# Tuning a nanobody against RsfS

The target was ribosomal silencing factor RsfS from the Cyanobacteriota/Melainabacteria group.

Target sequence: MENREKLADLEKAEGESLREQRDTSDARLAAYAAANACEEKKAKSVVVLDVSKVTLLADYFVIAGAESAAQVRAIVDNVDDKLRGLGSKPKSIEGKGEGRWVLLDFGHVIVHVLQEKERSFYKIEQFWNHALIVDRQDWVQD

Starting nanobody, numbered sequentially along the chain: EVQLVESGGGLVQAGGSLRLSCVASGIKIVYQIMAWYRQPPGNERDWVATIFLGATDYADSVKGRFTVSRDNAKNTLYLQMNSLEPEDTATYYCWDDLQDIWGQGTLVTVSS

Modelled complex:
């Protein structure tokens, strides 16, 4: 059994009402495109999180690891290019100058690209027990 | 530069309460996975609580006694600690999971 039950129970009464009024299909398409753009540049540990049930601040997070600052930049550029092709342009990009971590804010989709850290990615899987994680089979392009 | 600064620690009697604060700069904590850890004297850091957006999770040893929360307008993470026990004595750290950045810590001492 997945850990989605903990999060769903916590948000069920309020979140279901809000979610029924909100169409997230454009955000889902953009999040899936961003995830695939990360994989095109050989990103590691690409994770898509559906946060639409736990907040109104965003619908999806995409989190991708890279092995170097150069790979971070390549992934960021490809995500930006692909989402612009879908008509989505970032409201802001944070962290570009450091190369360790970059956040692309597309509004309802938030993309984190960071140099791979064993603890960060393993801790997400260990602590959250995949309650928010979208199965890779749902977003990966064949 | 990202910086996390904890405060609110001190000496408290068993059964008492404290609220710790962690003020962040250089990031918007609303988009981060934020956690509290604690390091008892002479021991390793132990996970205490995590918050991501509206979701929270806690170590078994603190469930029902500790509450993690945040104030996005103040860019501040909180840990409300109730029913404190001497075993809660530790230096408490806030941590940004995605950035792997720690604060300097704030000492909590619970006397019997």
């Amino acid at each position: 059994m997945e850990n989605r039950e903990k999060l769903a129970d916590l948000e069920k009464a309020e979140g279901e009402s809000l979610r029924e009024q909100r169409d997230t299909s454009d955000a889902r398409l953009a999040a899936y495109a961003a995830a695939n753009a990360c994989e095109e540049k050989k990103a590691k540990s690409v994770v898509v999180l559906d946060v639409s049930k736990v907040t109104l601040l965003a619908d999806y997070f995409v989190i991708a690891g890279a092995e170097s600052a150069a790979q971070v930049r390549a992934i960021v550029d490809n995500v930006d290019d692909k989402l612009r092709g879908l008509g989505s342009k970032p409201k802001s990009i944070e962290g570009k100058g450091e190369g360790r971590w970059v956040l692309l804010d597309f509004g309802h989709v938030i993309v984190h690209v960071l140099q791979e850290k064993e603890r960060s990615f393993y801790k997400i899987e260990q602590f959250w027990n995949h309650a928010l994680i979208v199965d890779r089979q749902d977003w990966v392009q064949d | 530069e990202v910086q996390l600064v904890e405060s609110g620690g001190g000496l408290v009697q068993a059964g008492g309460s404290l609220r710790l604060s962690c003020v962040a700069s250089g990031i918007k904590i609303v988009y981060q996975i934020m956690a509290w850890y604690r390091q008892p004297p002479g021991n390793e850091r132990d996970w205490v609580a995590t918050i991501f957006l509206g979701a929270t999770d806690y170590a078994d040893s603190v469930k029902g006694r500790f509450t993690v929360s945040r104030d996005n307008a103040k860019n501040t993470l909180y840990l409300q600690m109730n029913s404190l026990e001497p075993e809660d004595t530790a230096t408490y750290y806030c941590w940004d999971d995605l950035q792997d950045i720690w604060g300097q810590g704030t000492l909590v001492t619970v006397s019997s």

All structures and binding effects here were predicted by computer, not measured.

## The three binding loops

The first mutant carried Q99W in the binder's CDR3, where glutamine had rested against target W101. It was predicted to bind less strongly than the starting design. No reliable binding pose emerged, but a second bulky ring may have been hard to fit beside W101.

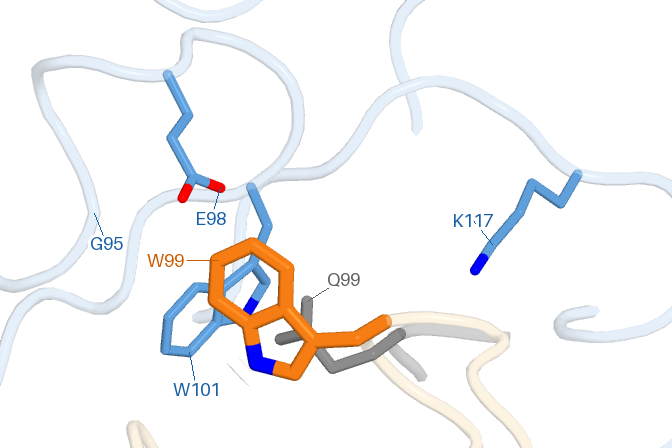
Q99W overlaid on the earlier pose near target E98, W101 and K117, with the old side chain gray, the new one orange and target residues blue. Each close-up shows one of several predicted models, with close polar atoms joined by dashes; the description keeps to bonds found in a majority of the models.

Next came V30D in CDR1 and A55V in CDR2, replacing residues that touched target L57 and W128, respectively. With this pair, predicted affinity decreased. Either a charge beside leucine or extra bulk beside tryptophan could have been responsible.

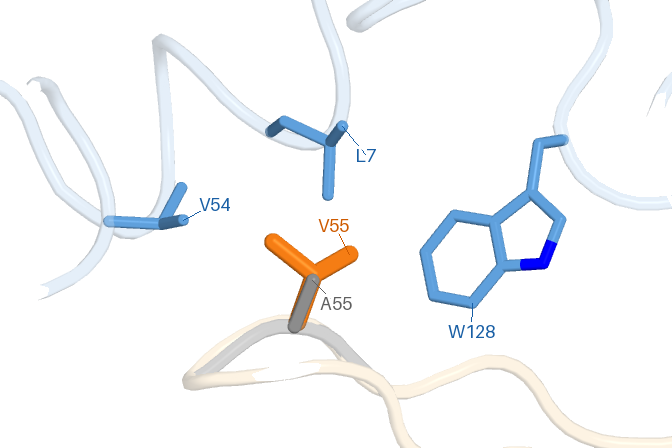
A55V overlaid on the earlier pose near target L7, V54 and W128.

L53T and D57F both altered CDR2. Binder L53 had nestled among target V51, T55 and F61, while D57 only grazed target K6 and F127. This mutant's modelled engagement faded sharply. A shorter, more polar threonine might have covered that largely hydrophobic patch poorly, although neither mutation was tested alone.

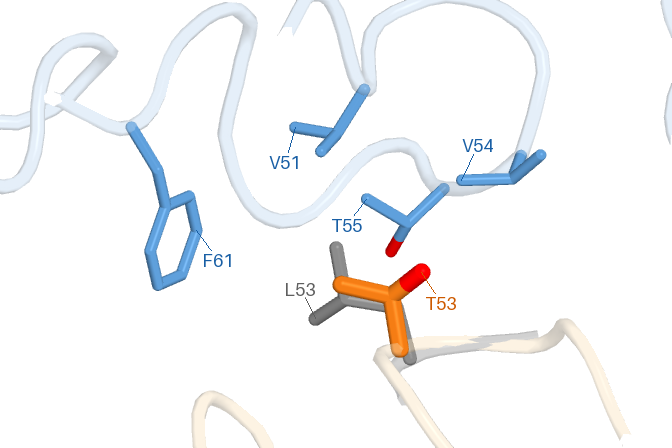
L53T overlaid on the earlier pose near target V51, V54, T55 and F61.

I27D replaced a CDR1 isoleucine that brushed target W101. The resulting binder was expected to hold the target less strongly. Even this light contact may have suited a nonpolar side chain, since a carboxylate is costly to pull away from water.

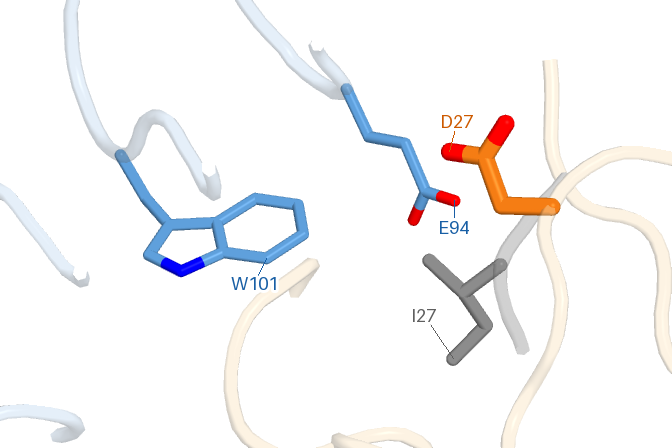
I27D beside target E94 and W101.

T50F and W95L changed a CDR2 threonine with no consistent partner and a CDR3 tryptophan that lay against target K123. Computed affinity fell. The pose was uncertain, leaving it unclear whether adding one ring or removing the other mattered more.

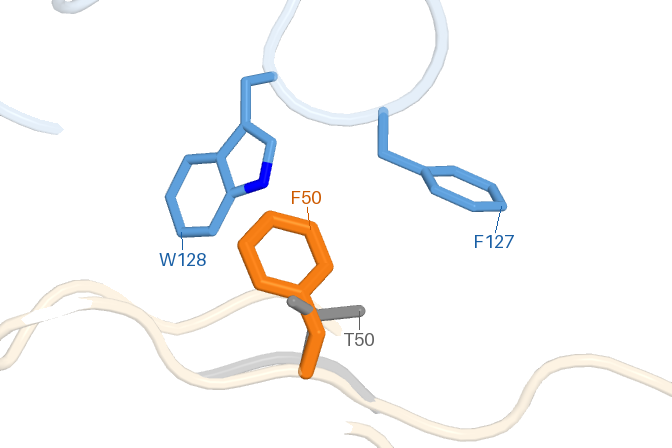
T50F overlaid on the earlier pose near target F127 and W128.

D97W removed a CDR3 aspartate that hydrogen-bonded to target S120 through both backbone and side chain. Predicted engagement weakened. The large indole may have crowded this part of the loop, though there was no dependable pose to confirm it.

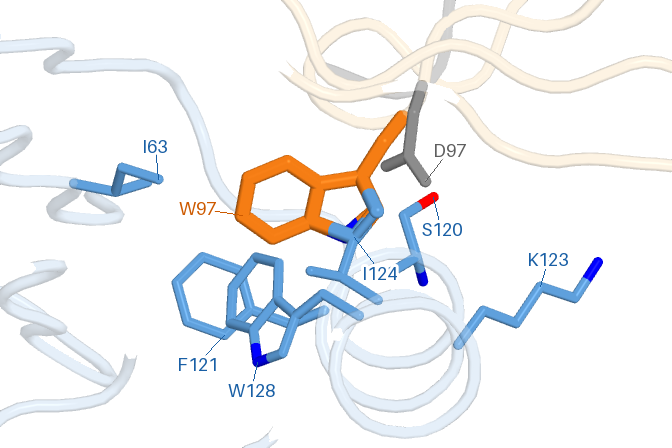
D97W among target S120, F121, K123 and I124.

G54A and L98P altered a CDR2 glycine that skimmed target V54 and a CDR3 leucine that sat on target I63 and H112. The mutant was predicted to bind less tightly. Proline restricts the backbone and has less reach than leucine, making it a plausible cause, but losing glycine's flexibility could also have contributed.

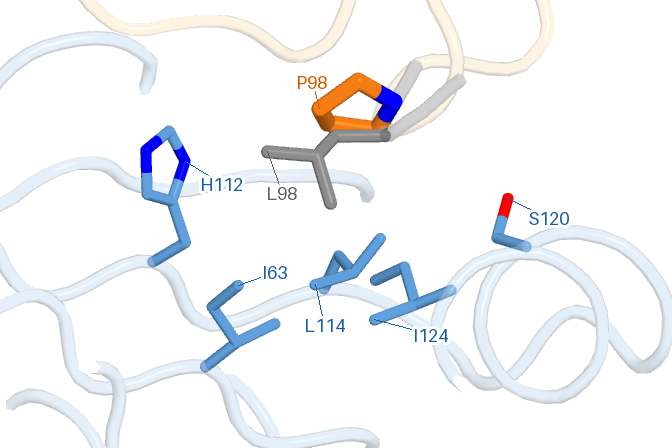
L98P overlaid on the earlier pose near target I63, H112 and L114.

## Between the target's sheet and helix

Q32F and T50L followed. Binder Q32 had made only glancing contact with target W101 and H112, and T50 had no steady partner. With both made more hydrophobic, modelled affinity dropped. The contacts offered no clear explanation.

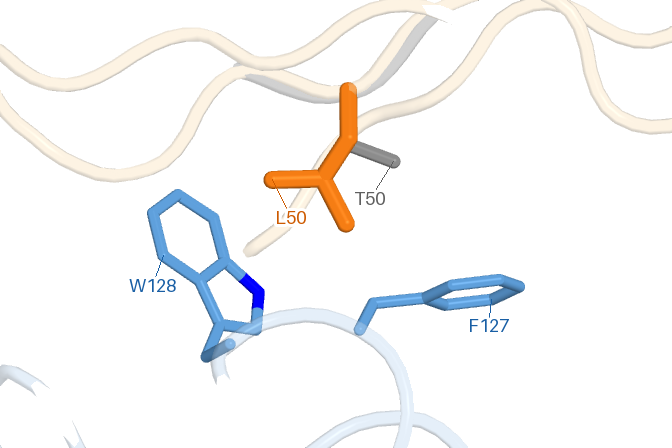
T50L overlaid on the earlier pose near target F127 and W128.

Y31M replaced a CDR1 tyrosine that lay across F61, L103 and I110 on the target's sheet and made a backbone hydrogen bond to target H112. Engagement was predicted to fade. Methionine is hydrophobic, but its flexible chain probably could not substitute for a broad, flat ring.

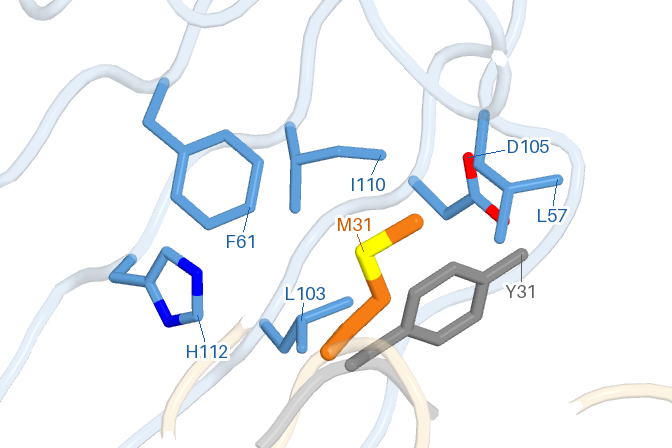
Y31M facing target F61, L103, I110 and H112.

W95D and L98N put small polar residues into CDR3, where tryptophan had met target K123 and leucine had met target I63 and H112. This binder was expected to attach less strongly. Its placement was unresolved, but losing nonpolar surface was a likely cost.

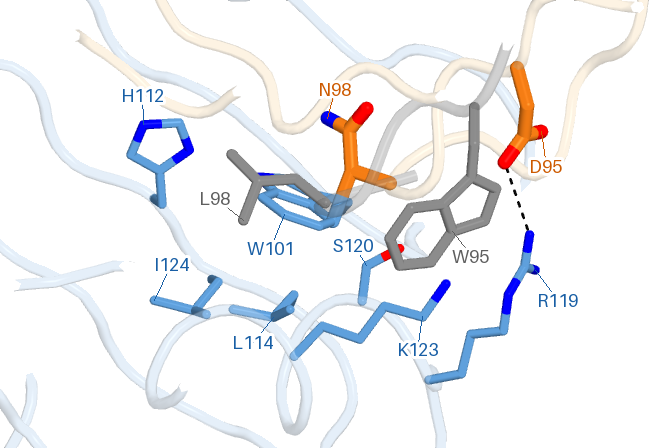
W95D and L98N near target H112, L114, K123 and I124.

T50I changed only the binder threonine that lacked a regular contact. Predicted affinity stayed about level, and the mutation was not kept. Isoleucine reached target F127 and W128, but the pose also shifted, perhaps offsetting the added packing.

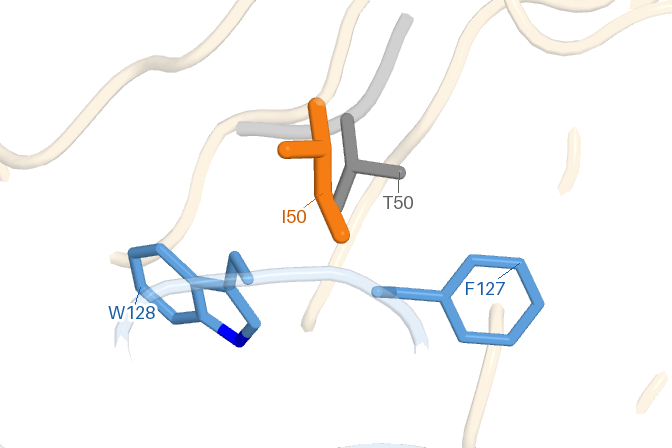
T50I beside target F127 and W128.

Y31L and I33V shrank the binder tyrosine on the target's sheet and the isoleucine touching I124 in a target helix. Computed engagement declined, so the starting sequence remained the best design so far. As with Y31M, the missing ring was a reasonable suspect, although I33V could have shared the blame.

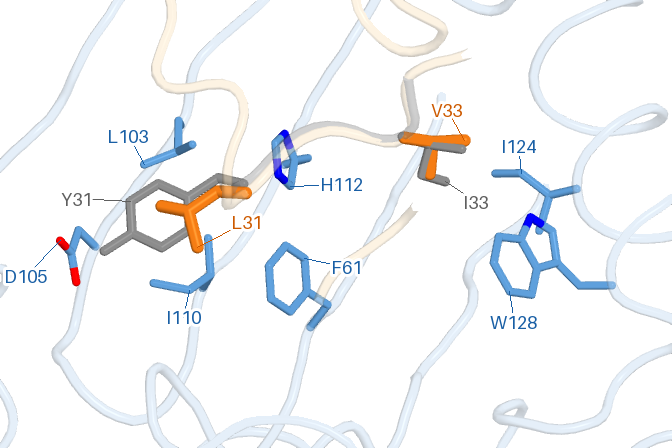
Y31L and I33V overlaid on the earlier pose near target F61, L103, I110 and I124.

## The CDR1 and CDR2 edges

K28R and V30Q changed a binder lysine that formed a salt bridge with target E94 and a valine that touched target L57. The mutant was predicted to bind more strongly and became the best design so far.

Binder R28 bridged to both E94 and D105 on the target, while Q30 kept the contact with target L57. Arginine's broad charged group can span neighboring carboxylates, which may explain the gain, but its effect was not separated from that of V30Q.

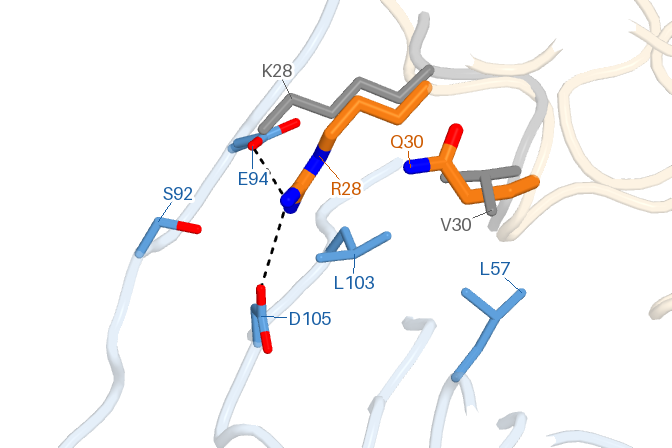
K28R and V30Q near target L57, S92, E94 and D105.

On that background, G54E replaced a CDR2 glycine that now had no consistent target contact. Predicted affinity increased, and this mutation was carried forward too. The glutamate lay against target T55 and hydrogen-bonded to it. It probably helped by reaching a polar partner, something the methyl group in the earlier G54A pair could not have bonded with.

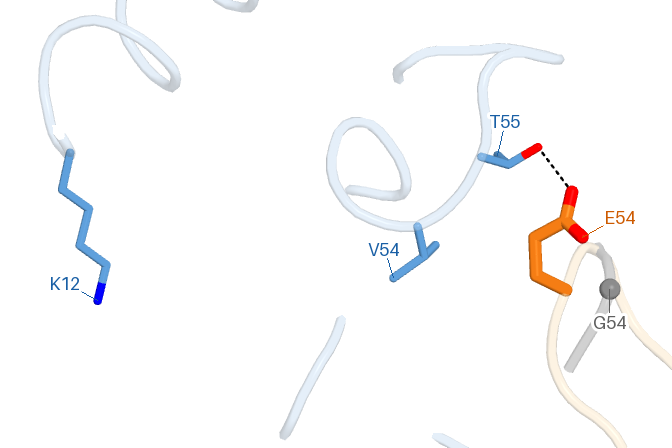
G54E near target K12, V54 and T55.

## The middle of CDR3

L98F enlarged a binder leucine that, in the best design so far, rested on target H112. Modelled engagement remained about steady, so leucine stayed. Phenylalanine touched target I63, H112 and I124, but that wider reach was apparently not enough on its own.

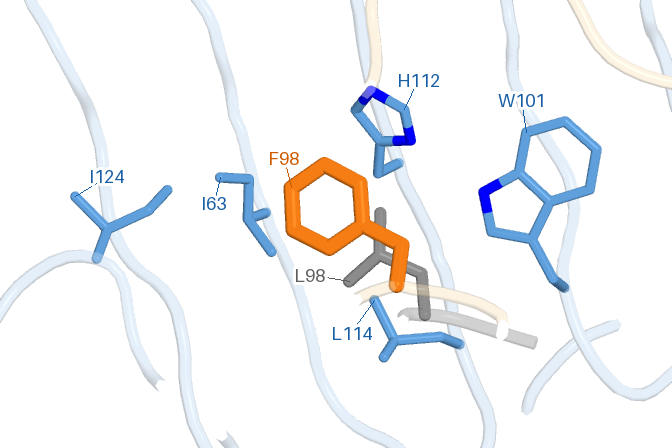
L98F among target I63, H112, L114 and I124.

L98F was then paired with D97A. Before the change, binder L98 sat on target H112 and D97 leaned against target K123. This mutant was predicted to bind more strongly, and both mutations were kept.

Binder A97 only brushed target I124, while F98 reached target W128 as well as I63, H112 and I124. The pose shifted: binder I33 traded target I124 for F127 and W128, and binder W95 gained target F127. Binder A55 and D57 lost their respective contacts with W128 and F127.

Since L98F alone had changed little, D97A made the difference, at least alongside phenylalanine. A small, neutral residue may have let the loop settle differently, which would also fit the poorer prediction for bulky D97W.

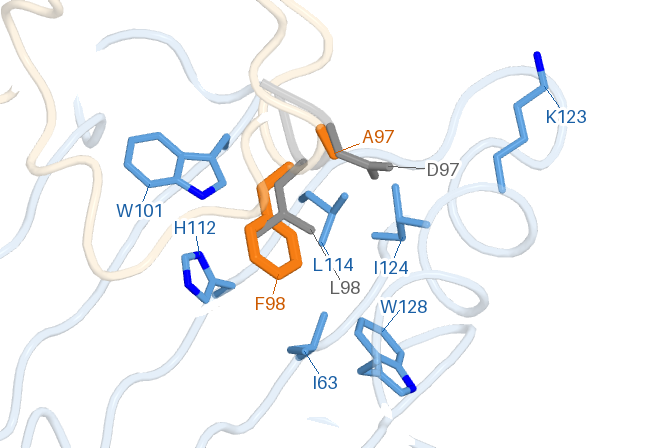
D97A and L98F near target I63, H112, K123, I124 and W128.

## The whole interface

The best design overall combined K28R, V30Q, G54E, D97A and L98F. It had a confidently modelled interface and was predicted to bind far better than the start.

Final sequence: EVQLVESGGGLVQAGGSLRLSCVASGIRIQYQIMAWYRQPPGNERDWVATIFLEATDYADSVKGRFTVSRDNAKNTLYLQMNSLEPEDTATYYCWDAFQDIWGQGTLVTVSS

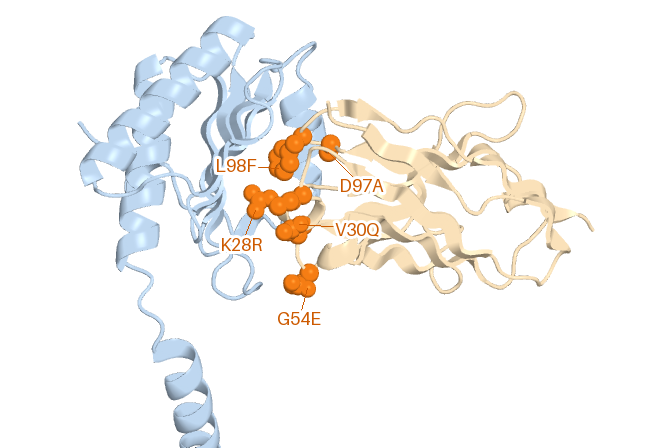
The final complex, with the target pale blue, the binder pale orange and side chains that differ from the start as orange spheres.

The predictions favored an aromatic and hydrophobic center. Binder Y31 covered target F61, L103 and I110, binder F52 met target L49, F61 and W128, and binder L53 lay against target V51, T55 and F61. Binder I33, W95 and F98 gathered around the target's I124, F127 and W128 patch, with F98 doing best beside a small residue at 97. Binder I27 and Q99 both rested on target W101.

Around that center, the predictions favored long polar side chains with matching partners: arginine at binder position 28 for target E94 and D105, accompanied by glutamine at 30, and glutamate at 54 for target T55.

They disfavored losing the ring at binder position 31, aspartate at 27, and tryptophan at 97 or 99. Short polar residues at 30, 53, 95 and 98 also looked worth avoiding, though that evidence came only from paired mutations.